The target is a BolA family transcriptional regulator from Aliikangiella, or possibly one domain of it: MSTNTIDNQQRIERMTDLLNQSLAPTKLEIIDDSHLHAGHAGAKSGKGHFTVIIQSGQFEGLGRVKQQQLVYQALGDMMQTDIHALVIKIT

The starting binder is a nanobody (VHH) of 119 residues: QVQLVESGGGLVQAGGTLKLSCAASGSTSGIINMAWYRQAPGKQRELVASINSNGFTIYADSVKGRFTISKDNAENTLYLRMNSLKPEDTAVYYCKATTARNGRANNYWGQGTQVTVSS

Modelled complex:
């Protein structure tokens, strides 16, 4: 089953809690992009495709790679269990 | 489109109790999580407590056993009961609502209510 609306709602909720807790962002949006990638192997496995739009004071003075690493670290195990692909937009 | 209005802040002596309220209005049917955050002068905003649509709660270690988050779904109102207040709890307290609908999540924030705990 390629659609996991309830699971993706729980995933988005957990992602927001993790990001808010670790990075206290001043801007945070999470978008489920799974419908744009129907037919991907991740869609068949039940994992999701997400875009994270985020602004945080903890990004100050860091290069883009390190800023993205903070997002990955905050999401932790979800990167293996729940997220097939992640687009990070730091604003 | 969610609007949040906090109330119940004020000045209280150490050891005292306050109850914060956050009234949510607008498109509230999409709310999946509500939370209280706080920010003291010179510090970053931090999570105090959250509650999801299933009633599952998370508390910061610094407030466990002293603070209780709860939600009145009929009134779309979030509460934070704060007992055994300490000067370290002095901060602006912010209400947050997270919505999820049509594959998109957004955070909405209130303007905050000041809590000052005197020794």
């Amino acid at each position: 089953m390629s659609t996991n609306t309830i699971d993706n709602q729980q995933r988005i909720e957990r992602m927001t809690d993790l990001l808010n807790q670790s990075l206290a962002p001043t801007k945070l949006e999470i978008i489920d992009d799974s419908h744009l990638h129907a037919g991907h192997a991740g869609a068949k496995s039940g994992k999701g495709h997400f875009t994270v739009i985020i602004q945080s004071g903890q990004f100050e003075g860091l290069g883009r790679v390190k800023q993205q690493q903070l997002v990955y670290q905050a999401l932790g195990d979800m990167m293996q269990t729940d997220i097939h692909a992640l687009v990070i937009k730091i604003t | 489109q969610v609007q949040l209005v906090e109330s119940g802040g004020g000045l209280v002596q150490a050891g005292g109790t306050l109850k914060l309220s956050c009234a949510a209005s607008g498109s509230t049917s999409g709310i999946i999580n509500m939370a209280w955050y706080r920010q003291a002068p010179g510090k970053q905003r931090e999570l105090v407590a959250s509650i999801n649509s299933n009633g599952f709660t998370i508390y910061a270690d610094s407030v466990k056993g002293r603070f209780t988050i709860s939600k009145d779904n009929a009134e779309n109102t979030l509460y934070l009961r704060m007992n055994s207040l300490k000067p370290e709890d002095t901060a602006v307290y912010y209400c947050k609502a997270t919505t999820a609908r049509n594959g998109r999540a957004n955070n909405y924030w209130g303007q905050g209510t000041q809590v000052t705990v005197s020794s």

The site combines a target helix, running through Gln9, Glu13, Thr16, Asp17, Asn20 and Gln21, with a short loop and a strand from Thr26 to Asp32. The nanobody's CDR3 lies along the strand, while CDR1 and framework residues meet the helix. Residues are numbered sequentially along each chain, not by an antibody scheme. All structures and outcomes here are computed, not measured.

## Trial 1: R104Y

If R104Y is tested, it should come out behind the starting design, our first template. In CDR3, Arg104 forms a salt bridge with the target's Glu29 and rests against its Ile31. With tyrosine, the nanobody has no reliable predicted placement, perhaps because this template depends on that charge pair.

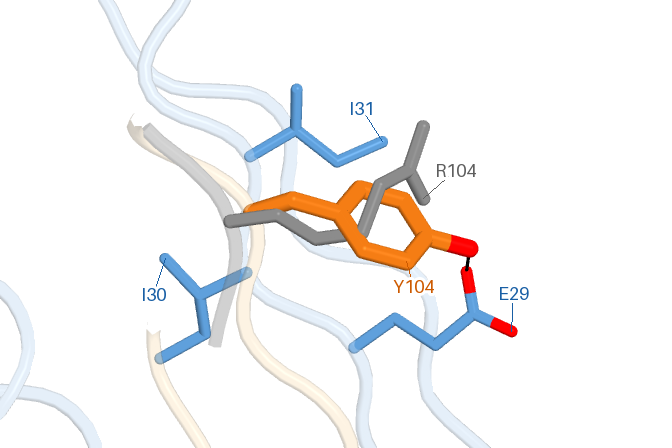
R104Y beside target Glu29, Ile30 and Ile31, with the old side chain gray, the new one orange and the target's residues blue. Only one of the repeated predictions is pictured each time, with dashes for its possible hydrogen bonds; the description keeps to bonds found in a majority of the models.

## Trial 2: S53K

With S53K in place, predicted binding rises. Ser53 in CDR2 has no consistent partner, whereas the longer, positively charged lysine reaches Glu13 on the target helix. The resulting salt bridge probably explains the gain, and S53K joins the template.

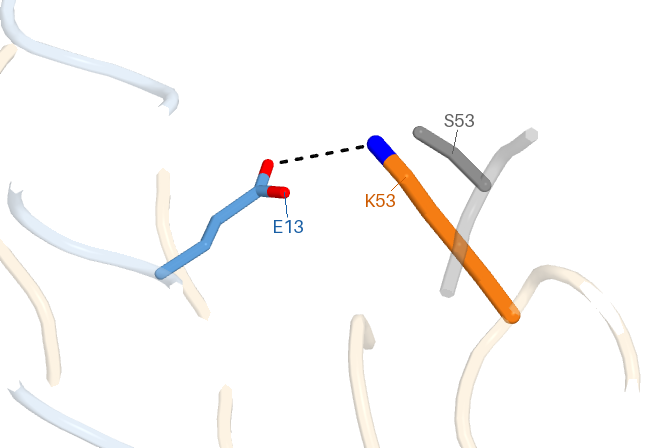
S53K and the target's Glu13.

## Trial 3: A100T

The modelled A100T mutant looks like a big step backward. Ala100 in CDR3 makes a backbone hydrogen bond to the target's Gln9, and with threonine no convincing complex forms. A side chain that branches so near the backbone may crowd this spot.

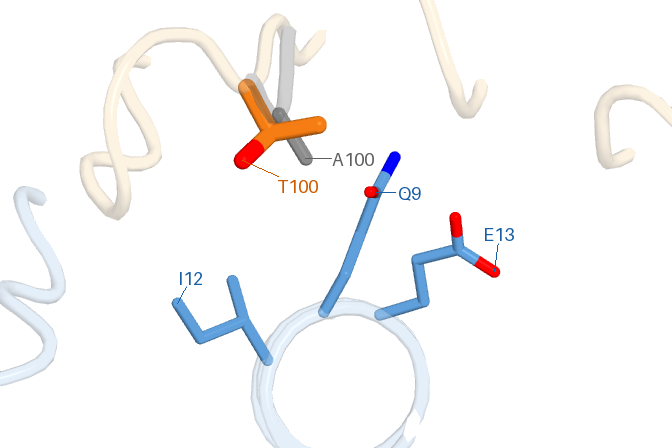
A100T near target Gln9, Ile12 and Glu13.

## Trial 4: G103S

The interface after G103S is predicted to be less stable. Gly103 in CDR3 hydrogen-bonds to the target's Asp32, backbone to backbone, and serine leaves the docking uncertain. Glycine allows backbone angles that other residues disfavor, and the loop may need that freedom.

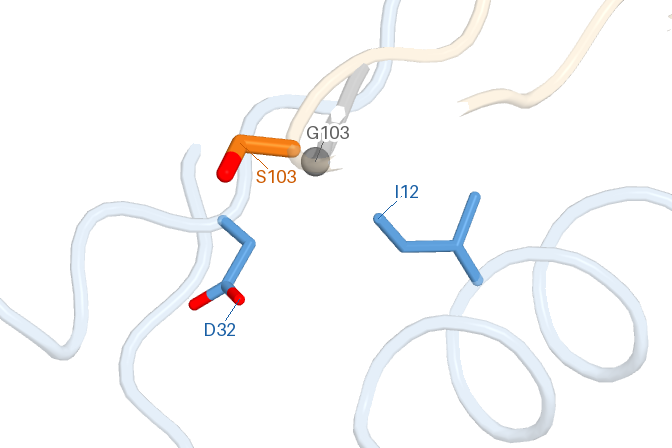
G103S with target Ile12 and Asp32.

## Trial 5: A100I

Here is the call for A100I: predicted binding is sharply down. Where Ala100 bonds to the target's Gln9, isoleucine gives no dependable binding mode. Like threonine, it branches at its first side-chain carbon, which strengthens the suspicion that space is tight.

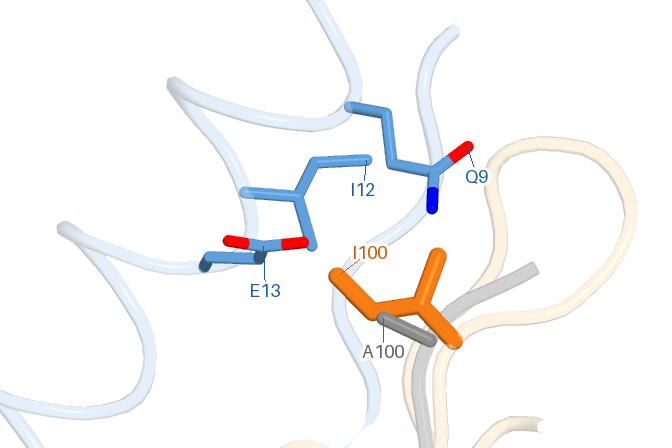
A100I alongside target Gln9, Ile12 and Glu13.

## Trial 6: T98F

T98F should come out behind the template. Thr98 in CDR3 sits against the target's Thr16 and hydrogen-bonds to its Asn20. Phenylalanine keeps the first contact and reaches target Leu28, but has no hydroxyl for the bond.

Elsewhere, binder Asn52 and Lys96 gain hydrogen bonds to target Asp17 and the Pro25 backbone, respectively. Binder Asn107 trades its backbone pairing with Leu28 for a different bond to that backbone. The ring may cost more in disturbed pairing than it earns in new contacts.

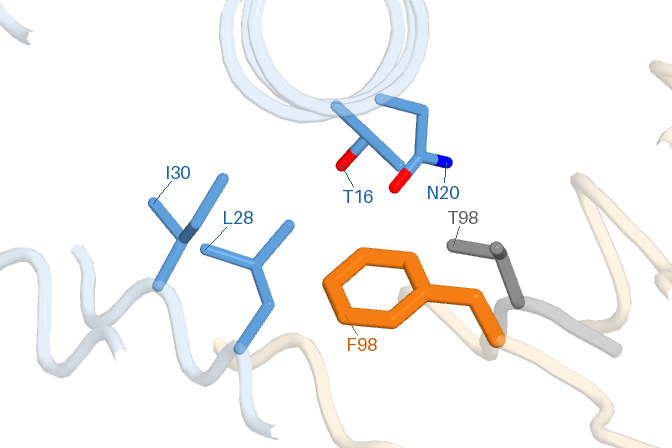
T98F among target Thr16, Asn20, Leu28 and Ile30.

## Trial 7: N107R

With N107R in place, computed binding falls steeply. Asn107 in CDR3 links both halves of the site, hydrogen-bonding to Asn20 on the target helix and pairing with the backbone of Leu28 on the strand. The arginine variant finds no settled position, possibly because its side chain is too long to fit there.

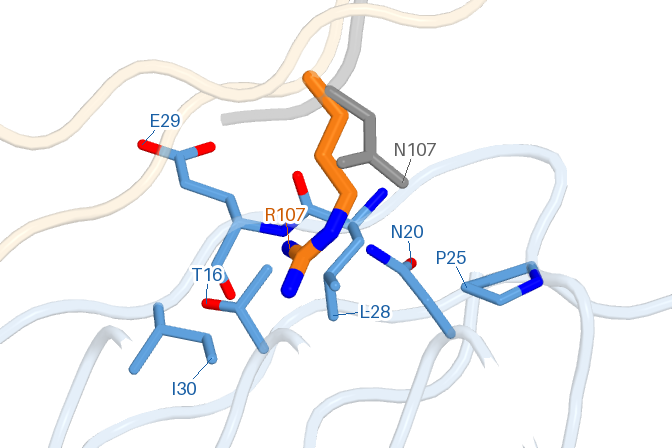
N107R laid onto the earlier design's pose, near target Thr16, Asn20 and Leu28.

## Trial 8: N33D

In the prediction, N33D looks like a major setback. Asn33 in CDR1 only grazes the target's Asp17, yet aspartate leaves no trustworthy complex. The two side chains are nearly the same size, so repulsion from the negatively charged Asp17 is the likely cause.

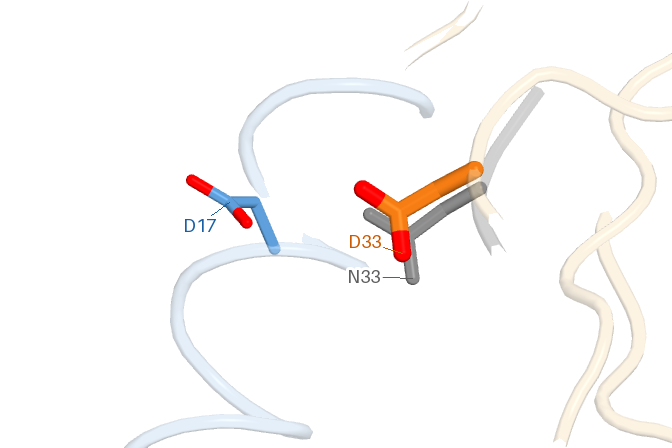
N33D and the target's Asp17.

## Trial 9: G103V

After G103V, the modelled interface is far less stable. Gly103 pairs with the backbone of target Asp32, while the valine variant cannot be placed with confidence. Valine fares worse than serine, as expected if this part of the loop needs to be small and flexible.

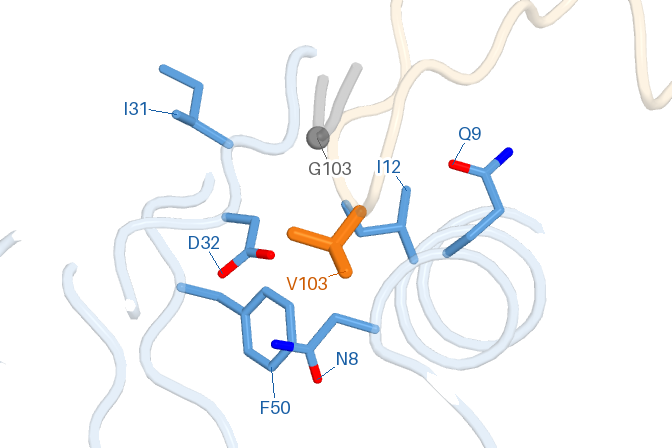
G103V laid onto the earlier design's pose, near target Gln9, Ile12, Asp32 and Phe50.

## Trial 10: R104Y

The call for R104Y on the current template is that predicted binding is up. Tyrosine gives up arginine's salt bridge to target Glu29, but hydrogen-bonds to that residue and lies against both it and Ile31. Binder Asn52 also gains a hydrogen bond to target Asp17, and binder Lys96 one to the backbone of target Pro25.

The only sequence difference from trial 1 is Lys53, whose salt bridge may anchor the nanobody well enough to make arginine's dispensable. A mutation's value can depend on its background. R104Y is carried forward.

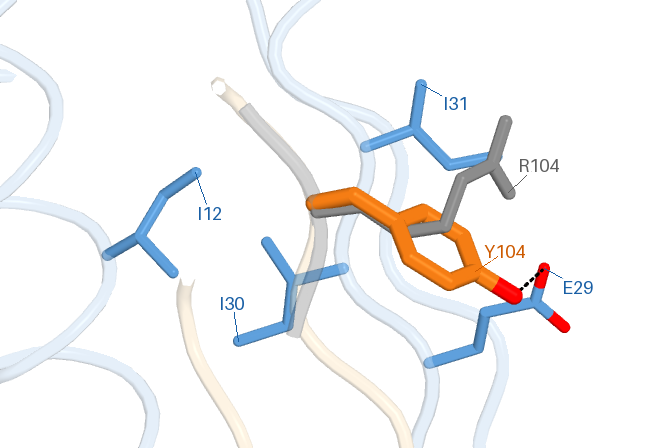
R104Y with target Ile12, Glu29, Ile30 and Ile31.

## Trial 11: N106F

If N106F is tested, it should finish ahead of the template. Asn106 in CDR3 just brushes the target's Leu28 and Glu29, whereas phenylalanine settles against Glu29, plausibly covering the nonpolar stem of its side chain.

Binder Asn107 picks up a hydrogen bond to target Asn20. Meanwhile, binder Ile32 loses contact with target Thr16, and binder Gln44 and Asn52 lose their bonds to target Glu60 and Asp17. The gains apparently outweigh the losses, and N106F enters the template.

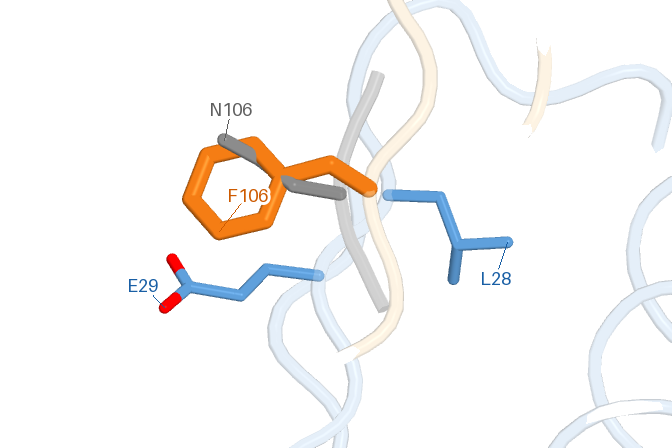
N106F beside target Leu28 and Glu29.

## Trial 12: Y104R

With Y104R restoring the original residue, predicted binding falls. In this template Tyr104 leans on target Ile31. Arginine keeps that contact and recovers the salt bridge to Glu29, so the contacts alone do not explain the drop.

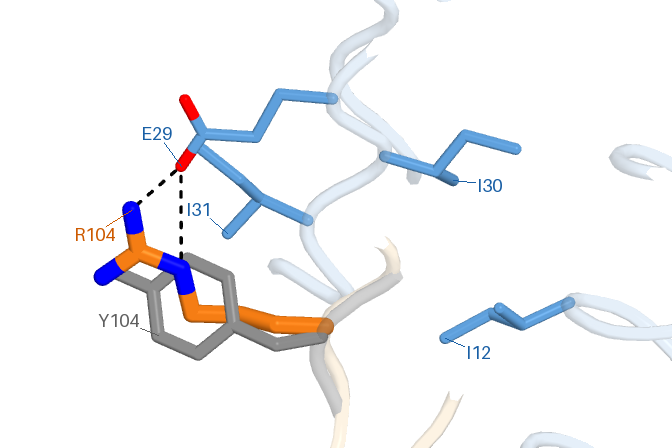
Y104R near target Glu29, Ile30 and Ile31.

## Trial 13: G103P

The computed G103P mutant looks like a long step backward. Glycine's backbone bond with target Asp32 gives way to a complex with no clear arrangement. Proline locks the backbone and lacks an amide hydrogen, either of which could upset this pairing.

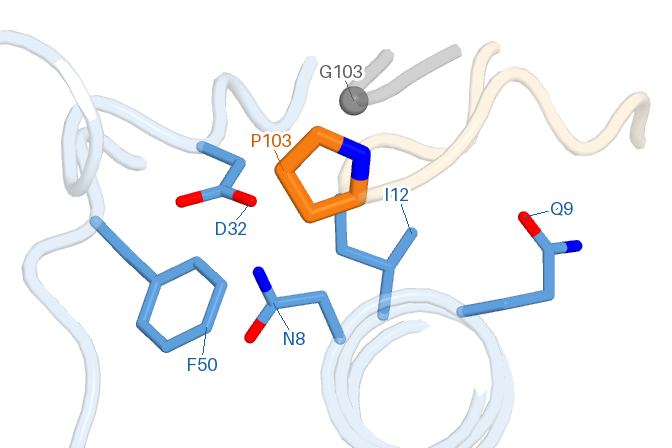
G103P laid onto the earlier design's pose, near target Gln9, Ile12, Asp32 and Phe50.

## Trial 14: Y104V

The interface after Y104V is expected to be much less stable. Tyr104 covers target Ile31, and valine yields no credible docking. Tyrosine and arginine can both reach across to Ile31, while valine may be too short.

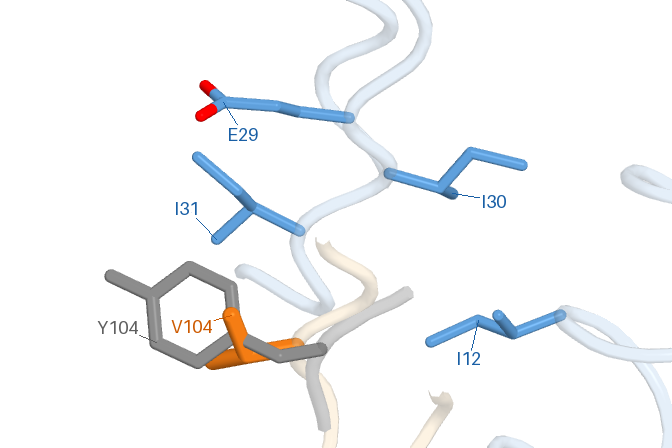
Y104V alongside target Glu29, Ile30 and Ile31.

## Trial 15: I58L

Here is the call for I58L: predicted binding is about flat. Ile58 in CDR2 has no regular target contact in this template, and leucine touches the target's Gln21. That contact seems to add little, so the template keeps isoleucine.

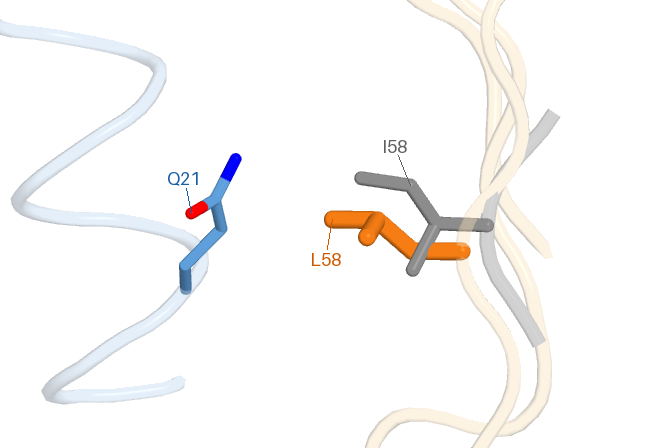
I58L and the target's Gln21.

## Trial 16: N107V

N107V should land far behind the template. Asn107 hydrogen-bonds to target Asn20 and both pairs with and rests on Leu28, but with valine the complex is unresolved. A long charged residue and a short nonpolar one both fare badly, suggesting that asparagine's shape and polarity matter together.

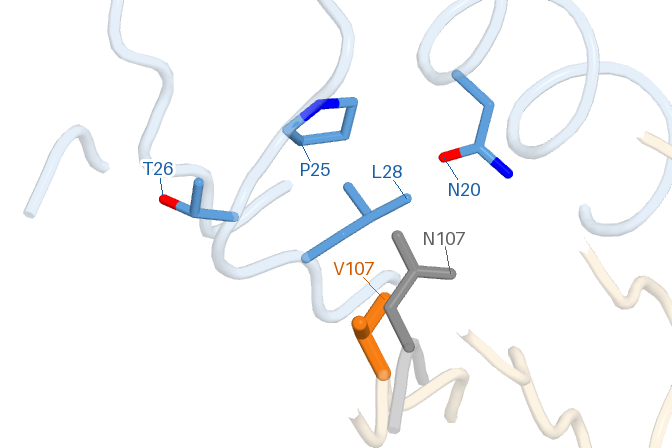
N107V among target Asn20, Pro25, Thr26 and Leu28.

## Trial 17: K96L

With K96L in place, modelled binding rises. At the base of CDR3, Lys96 only skims target Asn20, and leucine makes similarly faint contact with Pro25, so the benefit is probably indirect.

Framework Tyr37 gains hydrogen bonds to the backbone of target Ala24 and Pro25, and binder Ile32 regains target Thr16, although binder Thr98 and Asn107 lose their bonds to Asn20. A shorter, uncharged side chain may let the target loop sit closer to the framework. K96L is kept.

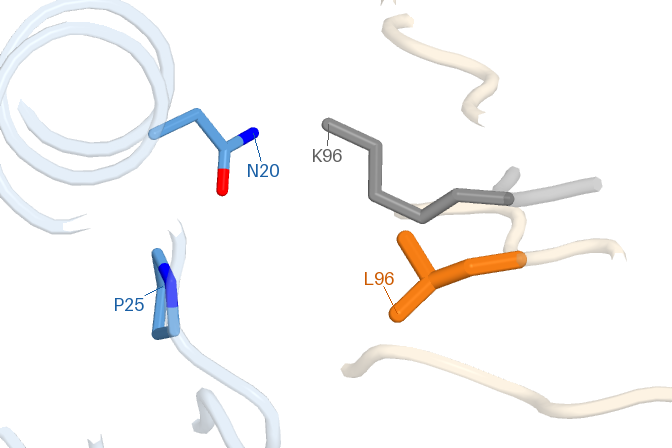
K96L with target Asn20 and Pro25.

## The final design and what the target wants

The best design is S53K+K96L+R104Y+N106F, with a confidently modelled interface and far better predicted binding than the start: QVQLVESGGGLVQAGGTLKLSCAASGSTSGIINMAWYRQAPGKQRELVASINKNGFTIYADSVKGRFTISKDNAENTLYLRMNSLKPEDTAVYYCLATTARNGYAFNYWGQGTQVTVSS

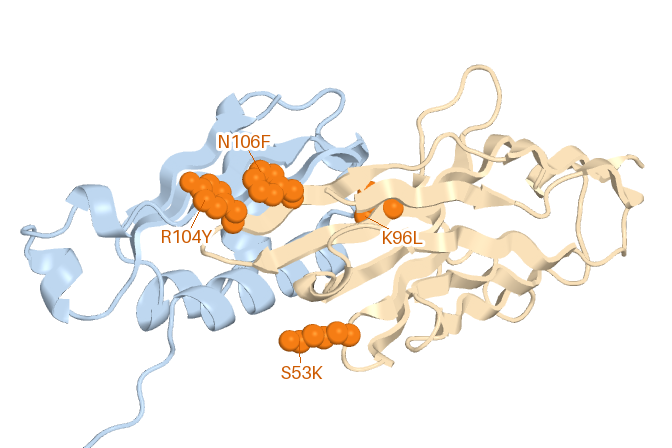
The whole final complex, with the target pale blue, the binder pale orange and the side chains that differ from the start as orange spheres.

The predictions favor a CDR3 that pairs with the target strand, backbone to backbone: binder Gly103 with Asp32, Ala105 with Ile30, and Asn107 with Leu28. They prefer glycine at 103, asparagine at 107, a small alanine at 100 and threonine over phenylalanine at 98. Aromatic rings suit 104 and 106, over target Ile31 and Glu29, though Tyr104 is favored only with Lys53 present.

Against the target helix, the preference is for a positive charge at binder position 53, facing Glu13. Near the target loop, leucine is preferred to lysine at 96, while framework Tyr37 and Trp109 hold the target backbone from Ala24 to Thr26. The predictions argue against a negative charge at binder position 33, branched residues at 100, valine at 104, and replacing Gly103 or Asn107.